The target is a bacterial polymerase beta nucleotidyltransferase domain-containing protein.

Target sequence: MKYGLTETTVENICAVFARFPEIEKAILYGSRAKGNFKTGSDIDLMLCGEALTSDLRSTIASALDDLLLPYTIDLSVFNELNHAKLREHIERVGVLFYEQPSKALL

Starting minibinder sequence: SSEEVRRALIRFLEKRGYEPKITWKGRVLAYKENGDAEEMKRLVSKKFRGVRAKRDVLEGKSVVIFFQLDENKAKVNNN

Folding the sequences together gives this model.
Amino acid sequence: MKYGLTETTVENICAVFARFPEIEKAILYGSRAKGNFKTGSDIDLMLCGEALTSDLRSTIASALDDLLLPYTIDLSVFNELNHAKLREHIERVGVLFYEQPSKALL
Amino acid sequence: SSEEVRRALIRFLEKRGYEPKITWKGRVLAYKENGDAEEMKRLVSKKFRGVRAKRDVLEGKSVVIFFQLDENKAKVNNN
């Protein structure tokens, strides 16, 4: 179990991300990254990738919702909206959650 | 409107000790420590039309119930 999530849950989320080559990596932040989460805490994920758009974020969020996980997922895209406080938080506590395997074969 | 039904469902769940959350697609997740999922699903089905329990699971000691609203059919049956 990682971050209060089963390995199956993590694998299912990563399998969705793998369907979208535009996602170069995803960073976990918030309470689960800090280790102070509670039952039902959100899964806070920042997507990184230069090809990511708002429309693609919506498609990814929809695919994650269809997993019917017992969590709400807060999905953000790093390259479109950078709040100084959010960026500082991610730099301080962010944990690599997913990295695109084919990224190394550009 | 389905939004009014969703708010009524949330209030109904809160009165019974559940913590509700809304997902990206508008599903309602309902959390309660030591909850009785079958009883809650039955009560919701009596109070609401077009609201279906998609699944329920255990998360630690908490029951988590997923409710899907049929946007065209959802309504409150009674007071």

Every structure and every verdict on binding here comes from computation rather than experiment.

## Variant 1: K25S and R55I

With K25S in a binder loop and R55I on strand 3, the variant ranks far lower than the starting design, which remains the running best. Binder K25 hydrogen-bonds to target S62, lies against D65 and forms a salt bridge with D66, whereas binder R55 has no stable contact. The variant cannot be placed reliably on the target, plausibly because serine lacks the reach and charge for this acidic patch, although R55I may contribute.

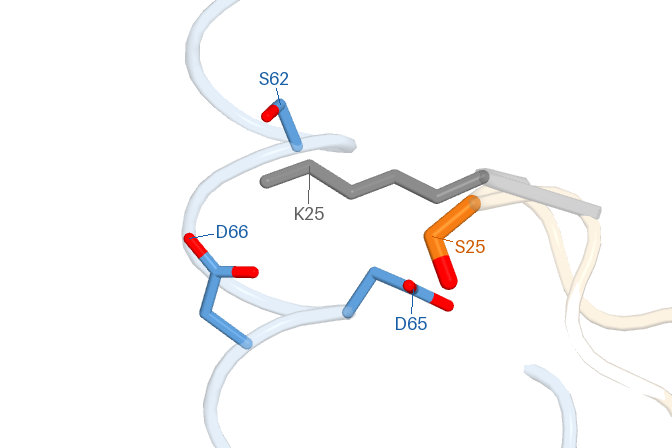
K25S overlaid on the earlier pose, with the old side chain gray, the new one orange and target S62, D65 and D66 blue. Dashes in these pictures mark polar contacts in a single prediction; the text follows the consensus of the predictions, so the two can differ.

## Variant 2: K25S and L29M

Pairing K25S with L29M on strand 2 is expected to reduce affinity greatly. Binder L29 rests against target P70 and Y71; what methionine touches is unknown because the binding mode is uncertain. The shared replacement in these two variants points toward a need for K25, but neither isolates it.

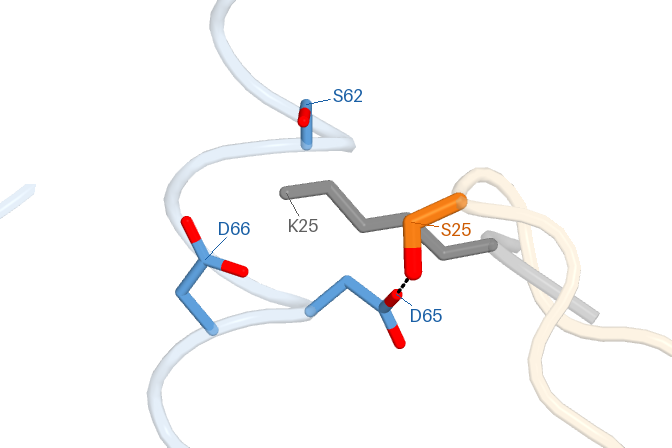
K25S beside target S62, D65 and D66.

## Variant 3: E59S and V64I

E59S on strand 3 and V64I on strand 4 make the modelled interface deteriorate sharply. Binder E59 only grazes target G4, T39 and Y71, and binder V64 has no consistent partner. The variant has no dependable placement, and those sparse contacts do not explain so large a drop.

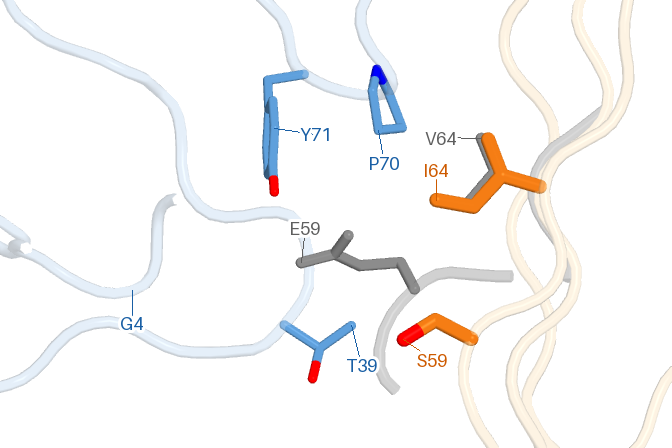
E59S and V64I overlaid on the earlier pose, near target T39, P70 and Y71.

## Variant 4: Y31L and E59R

The combination of Y31L on strand 2 and E59R ranks lower than the running best. Binder Y31 hydrogen-bonds to the backbone of target P70, which a leucine side chain cannot do. That loss is a possible cause, but the new complex is too uncertain to show what either replacement does.

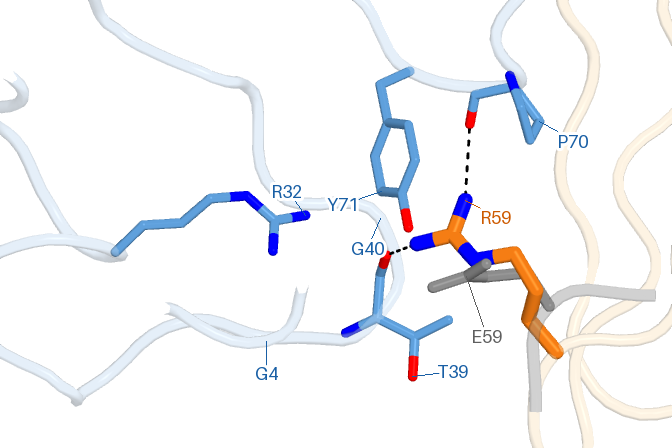
E59R with target G4, R32, T39, G40, P70 and Y71.

## Variant 5: R27N and V64R

R27N on strand 2, together with V64R, is expected to reduce affinity substantially. Binder R27 forms salt bridges with target D65 and D66, hydrogen-bonds to the D65 backbone and leans on L68. No convincing arrangement emerges for the variant. Short, neutral asparagine probably cannot fill these roles, and a bulky charge at binder position 64 may add a penalty.

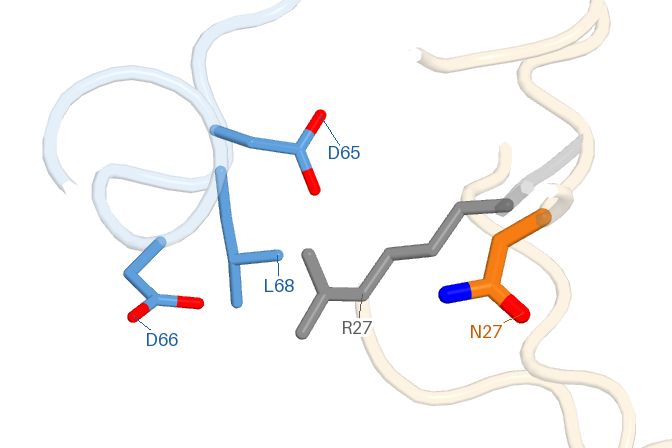
R27N overlaid on the earlier pose, with target D65, D66 and L68.

## Variant 6: E59L and S62T

With E59L and the strand 4 replacement S62T, the modelled interface improves, and both are carried into the new running best. Where glutamate made only glancing contact, binder L59 settles against target T39, P70 and Y71. Binder T62 just brushes target T39, where serine had no stable contact. Leucine probably suits the proline and tyrosine rings better than a carboxylate does, though its effect is not separated from that of S62T.

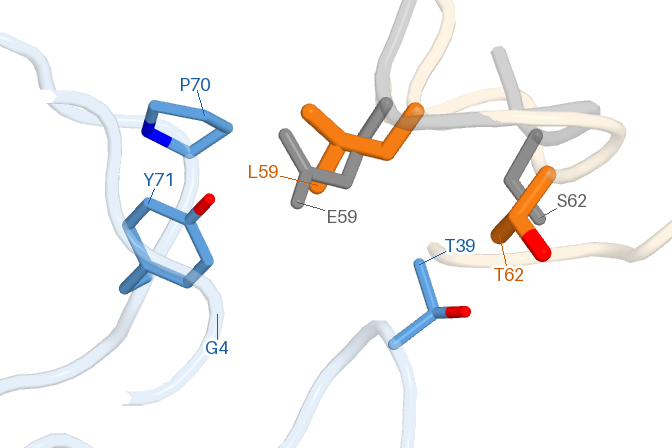
E59L and S62T near target G4, T39, P70 and Y71.

## Variant 7: T23K and W24Y

T23K on strand 1 and W24Y in the adjoining loop rank far lower than the running best. Binder K23 trades threonine's hydrogen bond to target D65 for a salt bridge and also bonds to the Y71 backbone. Binder W24 covers target R57, S58, A61, S62 and D65 along a helix, while tyrosine no longer reaches R57 or S58.

Elsewhere, binder K21 loses target G40 and T72, and binder K25 stops resting against target S62. The new polar contacts seem to come at the expense of the surrounding fit.

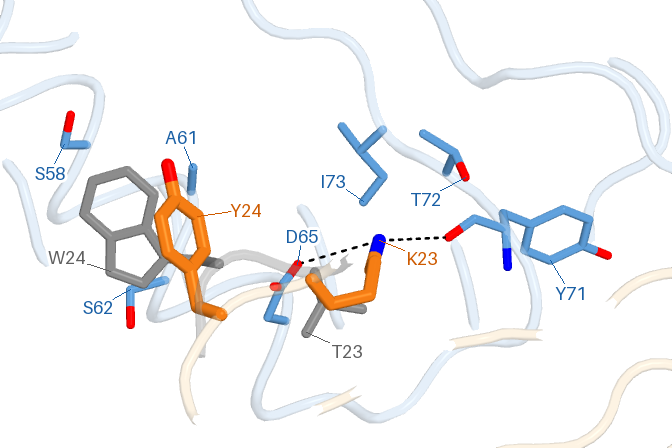
W24Y and T23K, with the old binder overlaid on the new pose, near target S58, A61, S62, D65 and Y71.

## Variant 8: K21Y and F66L

Introducing K21Y on strand 1 and F66L on strand 4 is expected to reduce affinity markedly. Binder K21 forms a salt bridge with target D42, hydrogen-bonds to the G40 backbone and touches T72. Binder F66 lies over target L68, L69 and P70. The variant's position is unresolved, so the lost charge and the smaller nonpolar side chain both remain candidate causes.

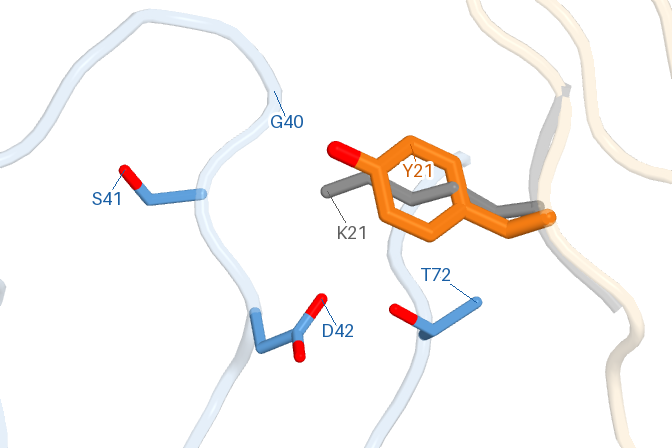
K21Y overlaid on the earlier pose, beside target G40, S41, D42 and T72.

## Variant 9: T23K and W24N

When T23K is combined with W24N, the modelled interface deteriorates severely. Small, polar asparagine offers little to replace tryptophan's broad contact with the target helix, and no trustworthy complex is predicted. Since T23K also appears in variant 7, losing the compact threonine beside target D65 could contribute to both results.

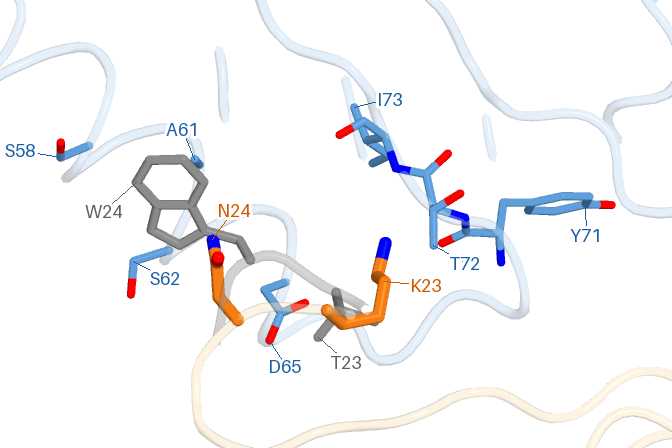
W24N and T23K overlaid on the earlier pose, near target S58, A61, S62, D65 and Y71.

## Variant 10: R27D and Y31F

The variant carrying R27D and Y31F ranks far lower. Aspartate puts a negative charge where arginine paired with target D65 and D66, while phenylalanine lacks the hydroxyl that bonded to the target's P70 backbone. Repulsion and a missing hydrogen bond are reasonable inferences, although the new contacts cannot be assigned reliably.

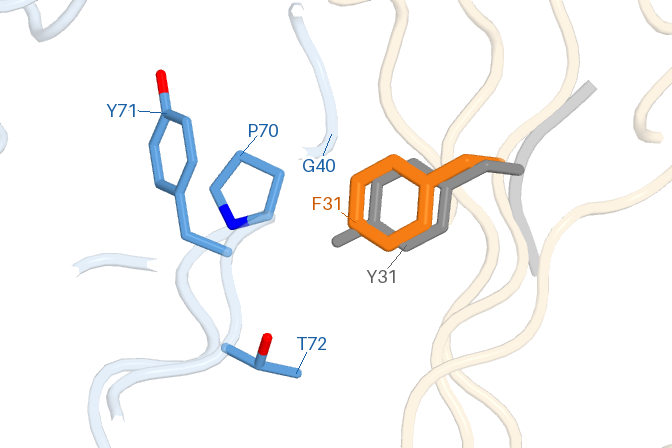
Y31F beside target G40, P70, Y71 and T72.

## Variant 11: W24F and L29M

Together, W24F and L29M are expected to enhance affinity, and both enter the running best. Binder F24 gives up target R57 but still covers S58, A61, S62 and D65, and its backbone hydrogen-bonds to D65. Binder M29 meets target P70 where leucine met Y71.

Binder K25 gains close contact with target D66, while binder K21 loses its links to target G40, D42 and T72. A compact nonpolar ring appears sufficient for the helix, but these mixed changes do not clearly explain the gain.

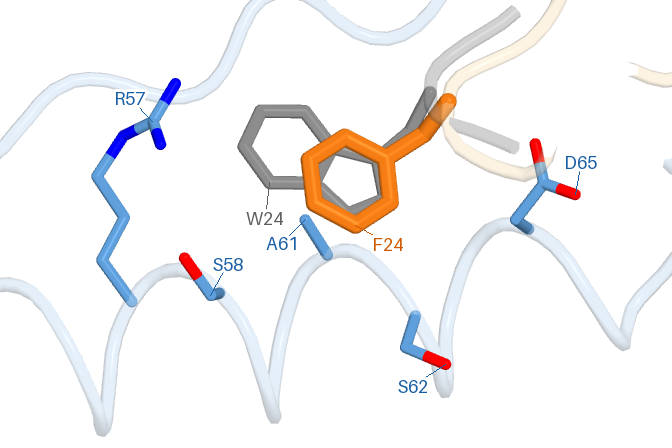
W24F against target R57, S58, A61, S62 and D65.

## Variant 12: F24W and F66I

F24W with F66I ranks about level with the running best, so neither is carried forward. Tryptophan at binder position 24 makes the same helix contacts as phenylalanine, and binder I66 keeps target L68 while losing L69. Both positions appear to tolerate these nonpolar exchanges, though opposing effects could also cancel.

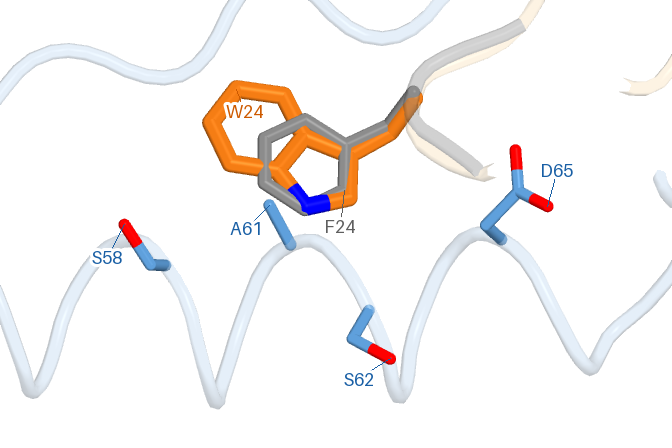
F24W against target S58, A61, S62 and D65.

## Variant 13: F24H and L59Y

Under F24H and L59Y, the modelled interface deteriorates greatly. Binder H24 retains the helix contacts and adds hydrogen bonds to target S58. Binder Y59 hydrogen-bonds to target Y71 but loses leucine's contact with P70. Polar groups must shed water to enter an interface, and the new bonds may not repay that cost at sites that suit nonpolar side chains.

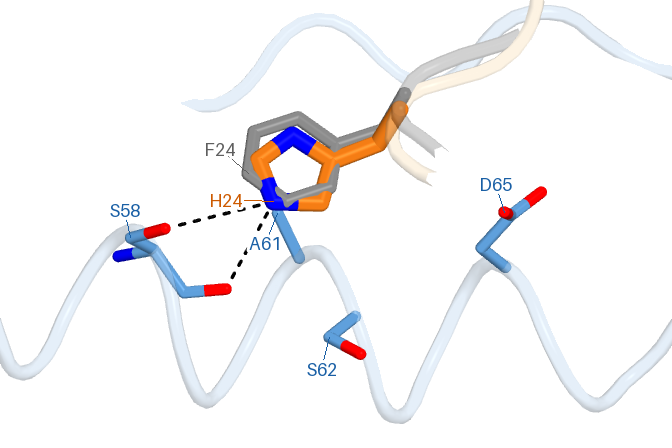
F24H against target S58, A61, S62 and D65.

## Variant 14: M29Y and R55M

The replacements M29Y and R55M are expected to reduce affinity sharply. In the running best, binder M29 touches target P70, and binder R55 now lies against target L68 and hydrogen-bonds to its backbone. The variant finds no well-defined placement. Tyrosine may crowd the target loop, and methionine cannot supply arginine's side-chain hydrogen bond.

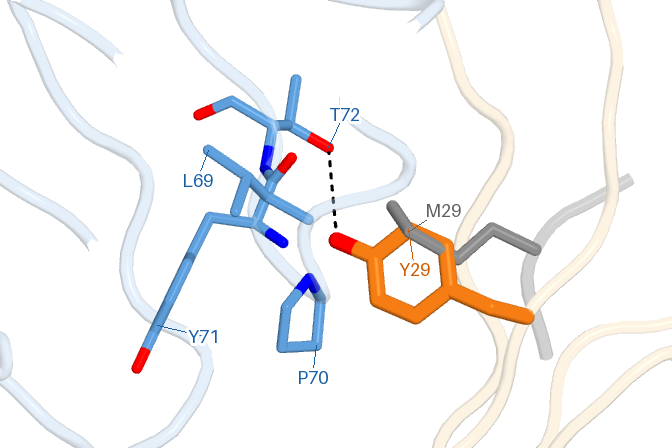
M29Y beside target L69, P70, Y71 and T72.

## Variant 15: R27Y and Y31F

With R27Y and Y31F, the design ranks far lower. Binder Y27 still touches target L68 but has no salt bridges to D65 and D66. Likewise, binder F31 stays against target P70 without the hydrogen bond. Nearby, binder F24 loses its close fit against target D65, while the backbone of binder K25 gains a bond to that aspartate. Nonpolar contact alone seems insufficient at one or both replaced positions.

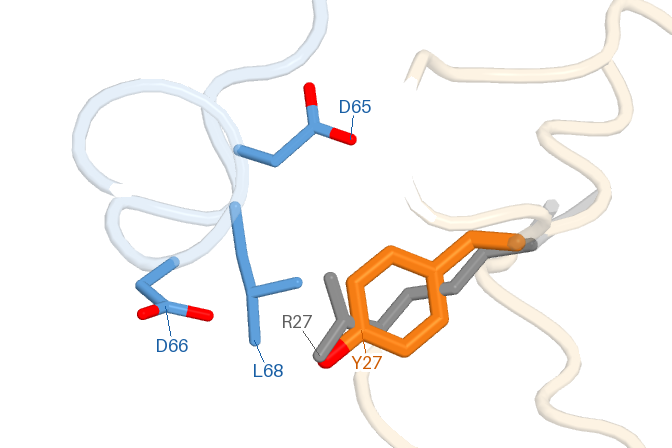
R27Y beside target D65, D66 and L68.

## Variant 16: M29L and F66I

Applying M29L and F66I improves the modelled interface, and this variant becomes the running best. Binder L29 contacts target Y71 instead of P70, and binder I66 keeps target L68 but not L69. Binder K21 recovers its links to target G40, D42 and T72, although binder F24 and R55 no longer press against target D65 and L68, respectively.

The K21 contacts vanished when methionine arrived and return with leucine, suggesting that position 29 influences how the sheet sits. F66I may nevertheless share the credit.

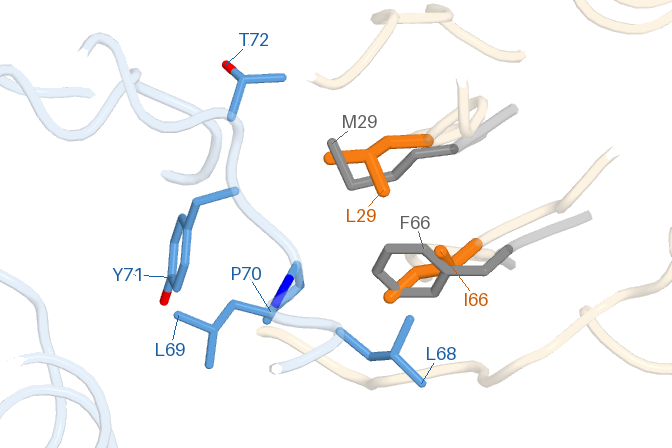
M29L and F66I along target L68, L69, P70, Y71 and T72.

## Variant 17: R27P and L29N

R27P and L29N, both on strand 2, are expected to reduce affinity greatly, leaving the running best unchanged. Proline removes the charge facing target D65 and D66 and may distort the strand. Asparagine puts a polar amide where leucine met target Y71. Either could explain why the binder has no credible placement.

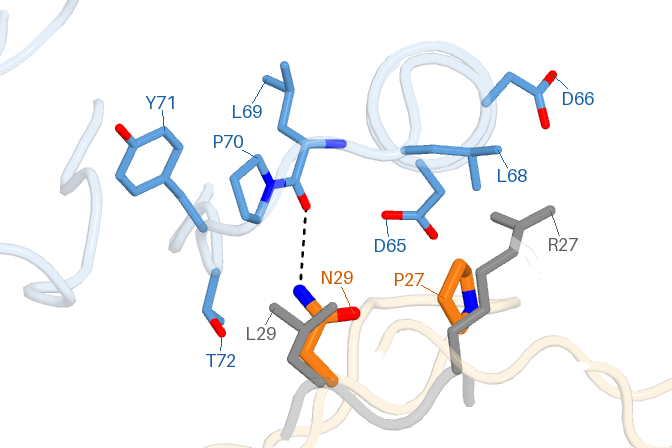
L29N and R27P with target D65, D66, L68, P70 and Y71.

## What this target wants from a binder

The overall best is variant 16, which ranks far higher than the start and carries W24F, E59L, S62T and F66I.

Final sequence: SSEEVRRALIRFLEKRGYEPKITFKGRVLAYKENGDAEEMKRLVSKKFRGVRAKRDVLLGKTVVIIFQLDENKAKVNNN

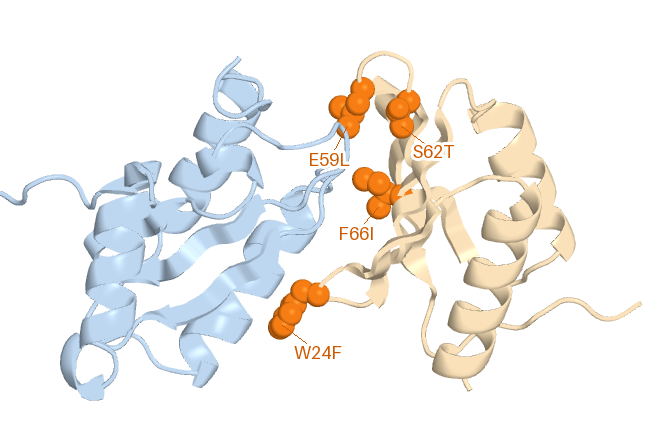
The final complex, with the target pale blue, the binder pale orange and the side chains that differ from the start as orange spheres.

The predictions favor positive side chains opposite the target's aspartates: binder K25 and R27 at target D65 and D66, and binder K21 at target D42. They also favor retaining the hydroxyls of binder T23 and Y31, which bond to target D65 and the P70 backbone, respectively.

Against the target helix at S58, A61 and S62, the preferred residue at binder position 24 is a hydrophobic aromatic, phenylalanine or tryptophan. Along the target loop from L68 to Y71, the models favor moderately sized aliphatic side chains at binder L29, L59 and I66. Binder V57 and V64 add contact with target P70, while binder K54 and R55 engage target L68.

The predictions disfavor removing the positive charges at binder positions 21, 25 and 27, or placing more polar side chains at 24, 29 and 59, even when extra hydrogen bonds form. Because every variant changes two residues, these preferences are inferences from paired replacements.